How does a small helical protein hold on to a surface that is both oily and charged? The chosen site on a bacterial Holliday junction resolvase poses this problem: a helix displays aromatic and aliphatic side chains among charged ones, and the loops beside it carry lysine and arginine.

Target sequence: MVRAFTVPGEPKGKGRPRFNPMNPAAHPRTPEATLVYENLIGWEYRRQCKGGFPEKVPVRMQIKAYYTIPASASKKRKQMMANGEERPTKKPDIDNVVKVYADALNHLAYHDDSQVVSITCEKYYSEEPRVEVILSDTEEEL

Starting binder, a 70-residue minibinder: NEDEDDLELIKILLQFMKLEIEEAREEIEEAKNAGDEEEVEDIKDEAAETLTFYAKRVRETLRRMRRRRQ

Folding the sequences together gives this model.
């Protein structure tokens, strides 16, 4: 089974939990922006995919994050960005993108994110910023 | 139903736009305090593109809902 969806817009990542300096014993909190972005991911998944993978089934996740090409870049640089010769080295970092997507799909695409046994994530530039996600339950490319 | 899904999307997009504005303001203030005027302009440009993108999506969603009511 293969499930694929796209989240339009600039890639976002899991924000670092914030400590309350007025109360250091307080639990760290996920930034509000991260929670709202997770809701957007879930909304796109529910719209573009039906159901999820059964409990205990190993799931593979492939993510391609397409970042905005800066308007200030030269024409030559923009072309190198669009054709994949120049890759983004700016935030959000790949690990934070993976984290927010894996967390957002918990209880939607899979019962528990411990089911995800393989993750790949690549950064690209594009004239159409977005995040493309492919989920599958097989190691074979079919 | 489709109207409820579209209303949920609009709510999410509006919340995201509000938070993007707040984040951009904070980043601009930090860049100004660091004396990095080029960074300030880059932040403004990126925020404007992001907000334009989500505002367009809100408008398209509202148009879709309006067409279903006719």
């Amino acid at each position: 089974m293969v499930r694929a969806f796209t989240v339009p817009g600039e890639p976002k990542g899991k924000g670092r939990p914030r400590f309350n300096p007025m109360n250091p014993a307080a639990h760290p909190r996920t930034p509000e922006a991260t929670l709202v972005y997770e809701n957007l991911i879930g909304w796109e998944y529910r719209r573009q995919c039906k159901g999820g993978f059964p409990e205990k089934v190993p799931v593979r996740m492939q993510i391609k994050a397409y970042y905005t090409i800066p308007a200030s870049a030269s024409k030559k640089r923009k072309q190198m960005m669009a054709n994949g010769e120049e890759r983004p080295t700016k935030k959000p970092d790949i690990d934070n993108v993976v984290k927010v997507y894996a967390d957002a799909l918990n209880h939607l695409a899979y019962h528990d994110d411990s089911q995800v046994v393989s993750i790949t994530c690549e950064k690209y530039y594009s004239e159409e910023p977005r995040v493309e996600v492919i989920l599958s339950d097989t190691e074979e490319e079919l | 139903n489709e109207d409820e899904d579209d209303l949920e999307l609009i709510k999410i997009l509006l919340q995201f736009m509000k938070l993007e504005i707040e984040e951009a303001r904070e980043e601009i203030e930090e860049a100004k305090n660091a004396g990095d005027e080029e960074e300030v302009e880059d932040i403004k440009d990126e925020a404007a593109e992001t907000l334009t993108f989500y505002a367009k999506r809100v408008r398209e969603t509202l148009r879709r809902m309006r067409r279903r009511r006719q």

All structures and effects here come from computational prediction, and real binding may differ.

In the starting model, the binder's first helix lies along the target helix from Glu32 to Arg46, while its second helix reaches target Pro8 and Gly9. Each step makes one substitution in the running best and is compared with it.

## Step 1: Leu19→Ala

Is Leu19→Ala likely to harm binding? Prediction: no, it is likely beneficial.

Leu19, in the binder's first helix, rests against target Glu32, Ala33 and Val36. Alanine gives up Val36 but keeps the others, and binder Glu23, Glu26 and Glu30 gain salt bridges to target Arg18. The smaller side chain may let this end of the helix settle closer. Ala19 joins the running best.

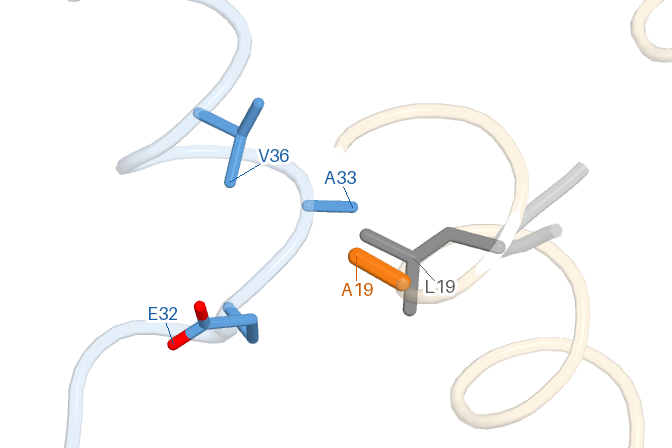
Leu19→Ala beside target Glu32, Ala33 and Val36, with the old side chain gray, the new one orange and target residues blue. These views use one predicted model apiece and draw its polar contacts as dashes; the discussion ignores those that don't recur across predictions.

## Step 2: Leu9→Arg

What happens to affinity with Leu9→Arg? Prediction: it falls sharply.

Leu9, early in the first helix, leans on target Trp43. With arginine, the model cannot place the binder reliably. A charged group probably suits this nonpolar contact poorly, and Leu9 stays.

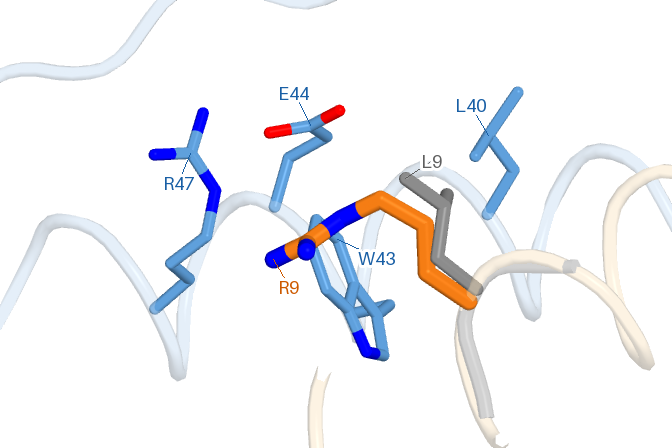
Leu9→Arg, overlaid on the earlier design's pose, near target Leu40, Trp43, Glu44 and Arg47.

## Step 3: Phe53→Tyr

Does Phe53→Tyr improve binding, or is it a liability? Prediction: it is a serious liability.

From the second helix, either ring covers target Pro8 and Gly9. Binder Arg57 also moves away from the like-charged target Arg47, so the contacts do not explain the loss. The added hydroxyl may be hard to accommodate. Phe53 stays.

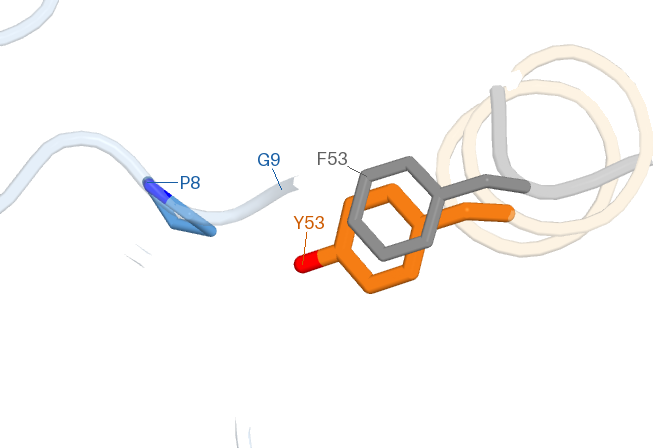
Phe53→Tyr beside target Pro8 and Gly9.

## Step 4: Glu8→Tyr

Is Glu8→Tyr likely to hurt binding? Prediction: yes, it is likely harmful.

Glu8, in the first helix, lies against target Trp43 and forms a salt bridge with Arg46. Tyrosine keeps the tryptophan contact but has no charge to offer the arginine. The substitution is dropped.

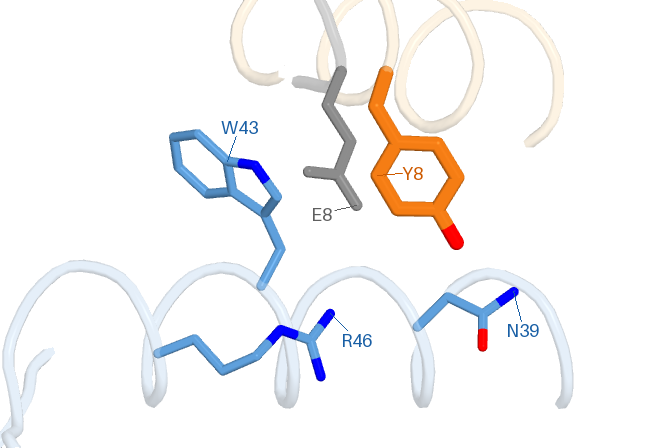
Glu8→Tyr near target Asn39, Trp43 and Arg46.

## Step 5: Glu8→Asp

How does affinity respond to Glu8→Asp? Prediction: it holds about steady.

The shorter aspartate only grazes target Trp43 and loses the Arg46 bridge, so that bridge appears dispensable. Tyrosine's trouble may instead be its bulk, or the absence of negative charge in this area. With no clear gain, Glu8 remains.

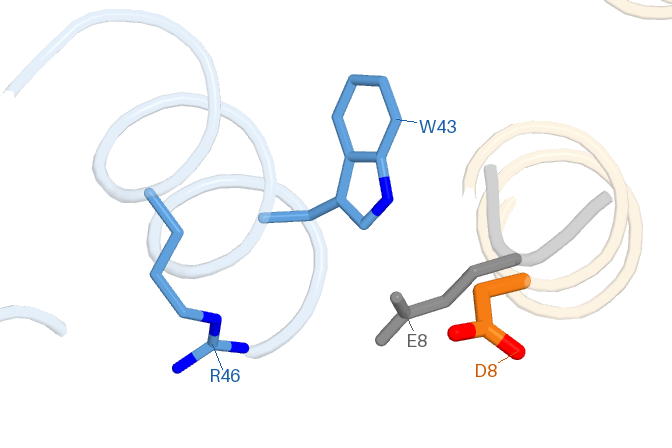
Glu8→Asp beside target Trp43 and Arg46.

## Step 6: Leu9→Met

Is Leu9→Met an improvement or a liability? Prediction: it is a major liability for binding.

Methionine still meets target Trp43, but binder Gln15 leaves target Val36, and binder Glu22 comes near the like-charged target Glu32. Being nonpolar is apparently not enough: leucine's branched shape may help seat the whole helix. Leu9 is retained.

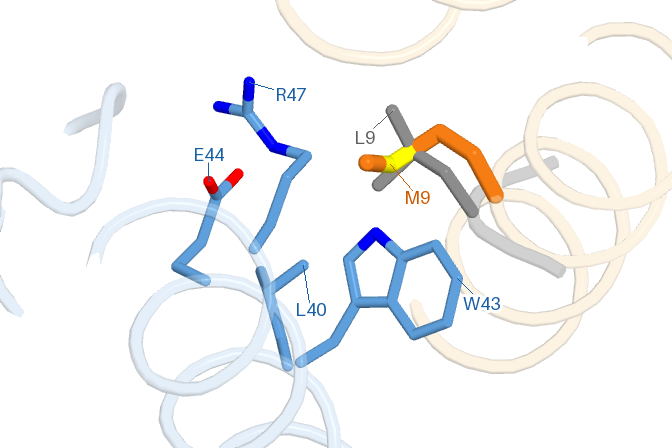
Leu9→Met near target Leu40, Trp43, Glu44 and Arg47.

## Step 7: Glu23→Ser

Is Glu23→Ser likely to be harmful to binding? Prediction: yes, it probably is.

Glu23, farther along the first helix, pairs with target Arg18. Serine is short and neutral and makes no lasting target contact, which plausibly accounts for the decline. Glu23 stays.

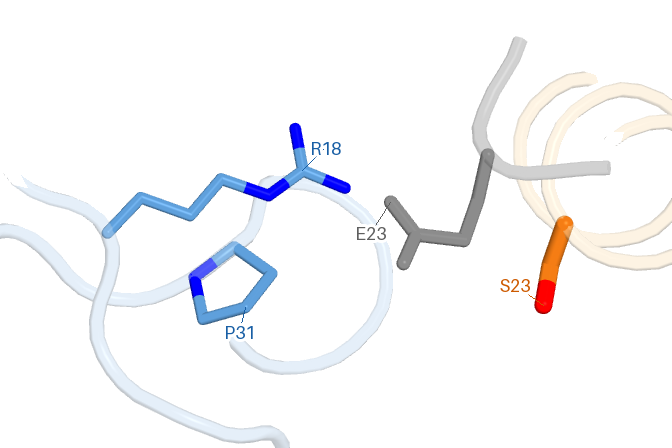
Glu23→Ser near target Arg18 and Pro31.

## Step 8: Glu27→Trp

What does Glu27→Trp do to affinity? Prediction: affinity drops steeply.

Binder Glu27 only brushes target Arg18, and tryptophan finds no stable partner. Its neighbors Glu23 and Glu26 also lose their bridges to Arg18, suggesting that a bulky, uncharged ring disrupts the acidic patch. Glu27 is kept.

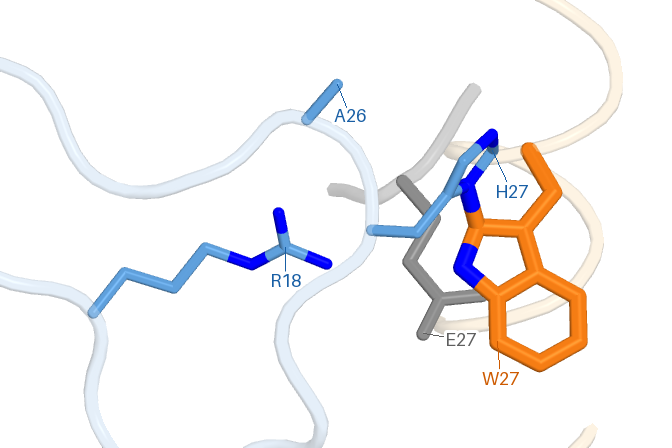
Glu27→Trp near target Arg18, Ala26 and His27.

## Step 9: Leu13→Tyr

Does Leu13→Tyr help binding or hinder it? Prediction: it hinders binding badly.

Leu13, in the first helix, sits against target Leu40. Tyrosine hardly reaches that residue, and binder Arg57 loses its bridge to target Glu44 while also moving away from Arg47. The ring may be too large for the space. Leu13 stays.

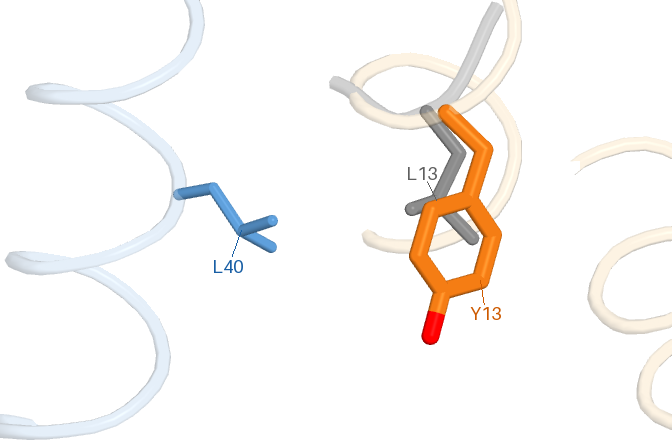
Leu13→Tyr beside target Leu40.

## Step 10: Leu9→Gln

Is Leu9→Gln likely to damage binding? Prediction: yes, severely.

Glutamine replaces leucine's contact on target Trp43 with a polar amide, and no dependable binding pose emerges. Charged, polar and flexible nonpolar replacements have all fared poorly, pointing to a need for both leucine's shape and its oiliness. The running best is unchanged.

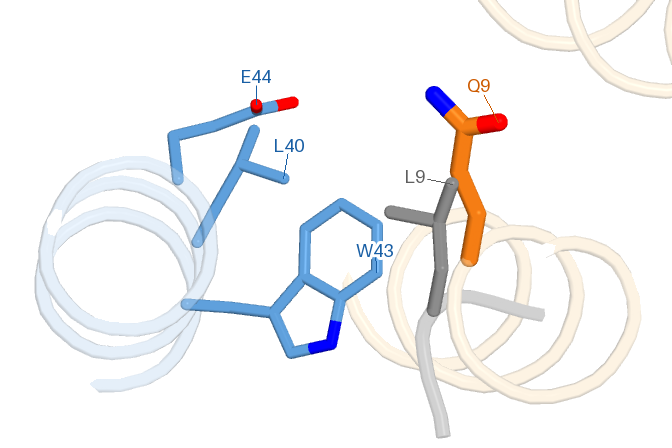
Leu9→Gln near target Leu40, Trp43 and Glu44.

## Step 11: Glu26→Lys

What happens to affinity when Glu26→Lys is introduced? Prediction: it falls.

In the first helix's acidic patch, Glu26 bridges to target Arg18. Lysine reverses the charge and holds no steady contact, as expected for a cation facing an arginine. Glu26 remains.

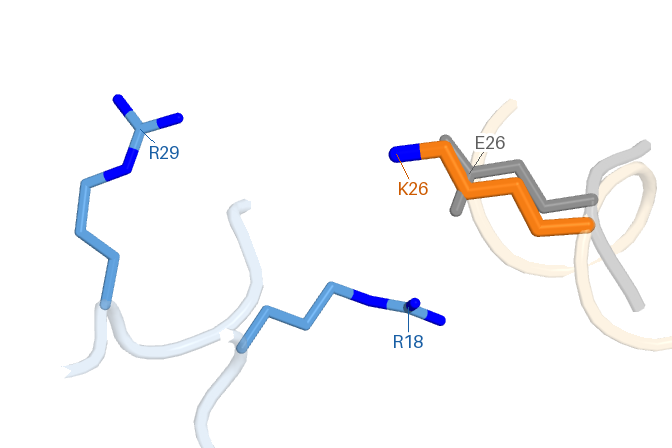
Glu26→Lys near target Arg18 and Arg29.

## Step 12: Thr50→Asp

Does Thr50→Asp improve binding, or is it a liability? Prediction: it improves binding.

Thr50, in the second helix, hydrogen-bonds to target Lys12. Aspartate turns this into a salt bridge, probably a better match for the positively charged loop residue. Asp50 joins Ala19 in the running best.

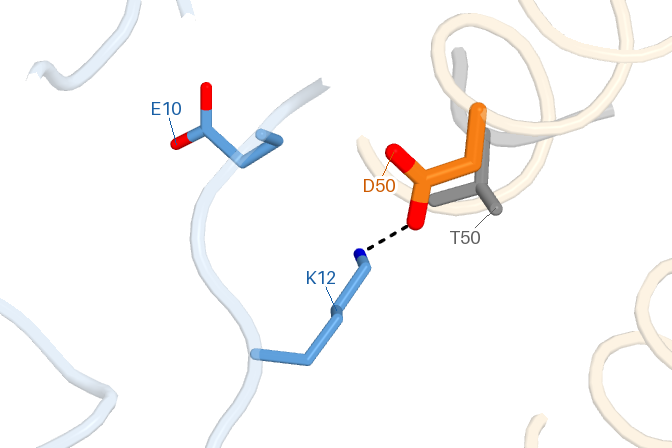
Thr50→Asp near target Glu10 and Lys12.

## Step 13: Leu13→Trp

Is Leu13→Trp likely to harm binding? Prediction: yes, greatly.

With tryptophan in place of the leucine that meets target Leu40, the model finds no convincing arrangement for the complex. Together with the tyrosine result, this suggests there is too little room for a large aromatic. Leu13 is retained.

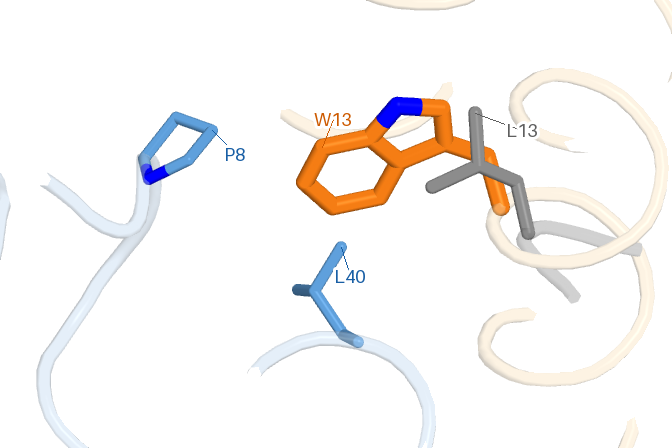
Leu13→Trp near target Pro8 and Leu40.

## Step 14: Phe16→Thr

Where does affinity go with Phe16→Thr? Prediction: far down.

Phe16, central to the first helix, spans target Lys12, Ala33, Val36 and Tyr37. Threonine just skims Val36, likely leaving a gap where the ring joined the target's helix and loop. Phe16 stays.

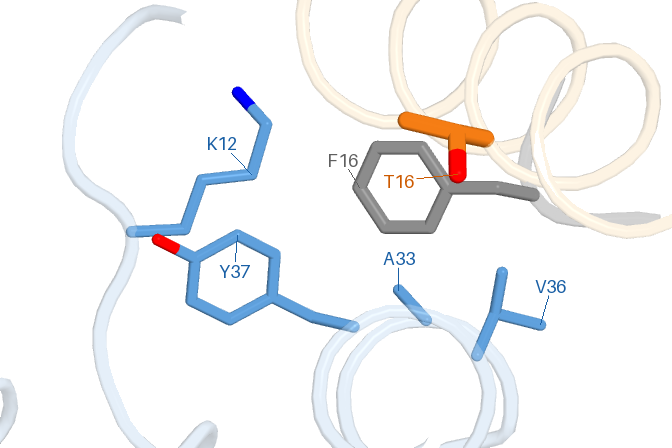
Phe16→Thr among target Lys12, Ala33, Val36 and Tyr37.

## Step 15: Glu8→Tyr with Asp50 present

Is Glu8→Tyr an asset or a liability in the current running best? Prediction: it is a large liability for binding.

Tyrosine again keeps target Trp43 and loses Arg46. This time binder Asp5 also loses its backbone hydrogen bond to Trp43, Ile12 leaves target Asn39, and Phe16 leaves target Ala33. The ring may be nudging the helix out of position. Glu8 stays.

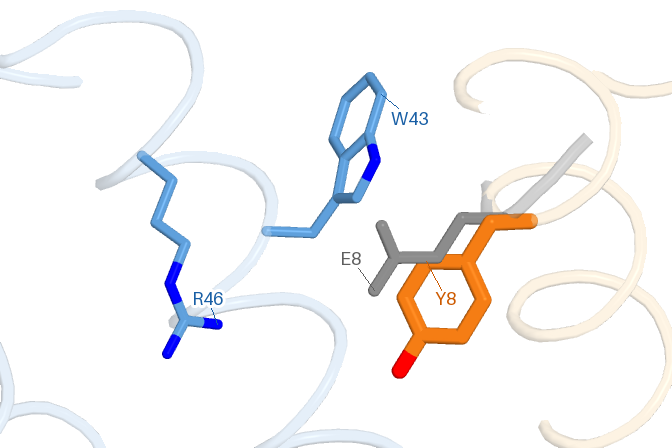
Glu8→Tyr beside target Trp43 and Arg46.

## Step 16: Tyr54→Gln

Is Tyr54→Gln likely to hurt binding? Prediction: yes, it is likely harmful.

Tyr54, in the second helix, lightly touches target Pro8, Gly9, Glu10, Lys12 and Leu40. Glutamine keeps none of these, and binder Ile12 slips off target Asn39. New bridges from binder Glu26 to target Arg29 and binder Glu27 to target Arg18 do not compensate, perhaps because the ring fills useful space. Tyr54 remains.

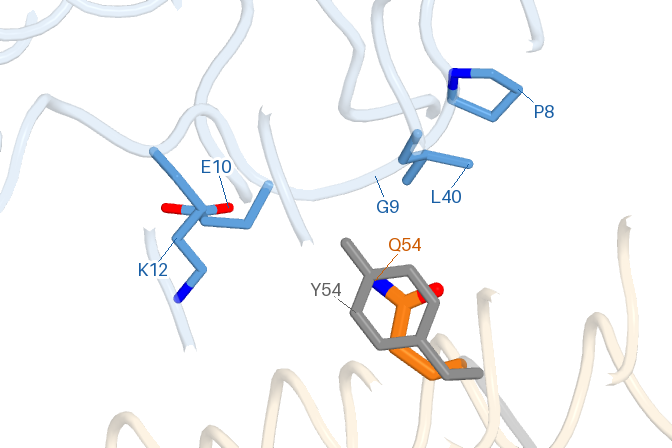
Tyr54→Gln near target Pro8, Gly9, Glu10, Lys12 and Leu40.

## Step 17: Glu20→Leu

What happens to affinity with Glu20→Leu? Prediction: it rises.

Glu20, in the first helix, bridges to target Lys12, whereas leucine makes no persistent target contact. The contacts alone do not explain the gain. Possibly Asp50 already satisfies the lysine, making another acid redundant, while leucine favors the helical fold. Leu20 is carried forward.

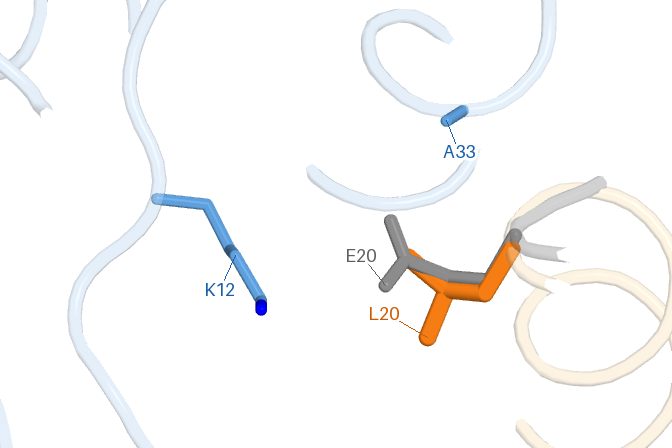
Glu20→Leu near target Lys12 and Ala33.

## Step 18: Arg25→Lys

Does Arg25→Lys improve binding, or is it a liability? Prediction: neither, it is about neutral.

At this first-helix position, neither side chain engages the target steadily, and the charge is preserved. Arg25 stays.

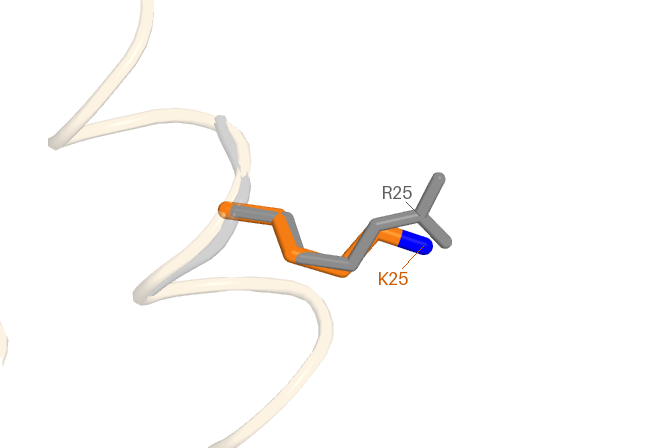
Arg25→Lys, with no target residue close enough to draw.

## What this target wants

The best design combines Leu19→Ala, Thr50→Asp and Glu20→Leu. It is predicted to bind far better than the start, with a confidently modelled interface.

Final binder: NEDEDDLELIKILLQFMKALIEEAREEIEEAKNAGDEEEVEDIKDEAAEDLTFYAKRVRETLRRMRRRRQ

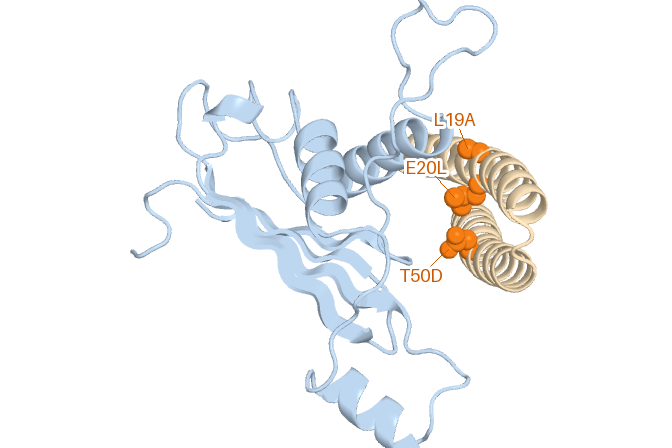
The final complex, with the target pale blue, the binder pale orange and the side chains that differ from the start as orange spheres.

The predictions favor a closely fitted nonpolar core. On the binder, that means leucine at 9 against target Trp43, leucine at 13 by target Leu40, and phenylalanine at 16 over target Val36 and Tyr37, with Ile12 packing alongside. A small alanine suits position 19. The second helix does best with Phe53 over target Pro8 and Gly9, and Tyr54 beside it.

Around this core, the predictions favor selectively placed acids: binder Asp50 for target Lys12, glutamate or aspartate at 8, and glutamates at 23, 26 and 27 near target Arg18, although of that patch only Glu26 keeps a salt bridge in the final model. With Asp50 present, position 20 prefers leucine to glutamate.

The changes to avoid, by these predictions, are large aromatics at 8, 13 or 27, replacing Leu9, shrinking Phe16 or Tyr54, adding a hydroxyl to Phe53, and removing or reversing the negative charge facing target Arg18.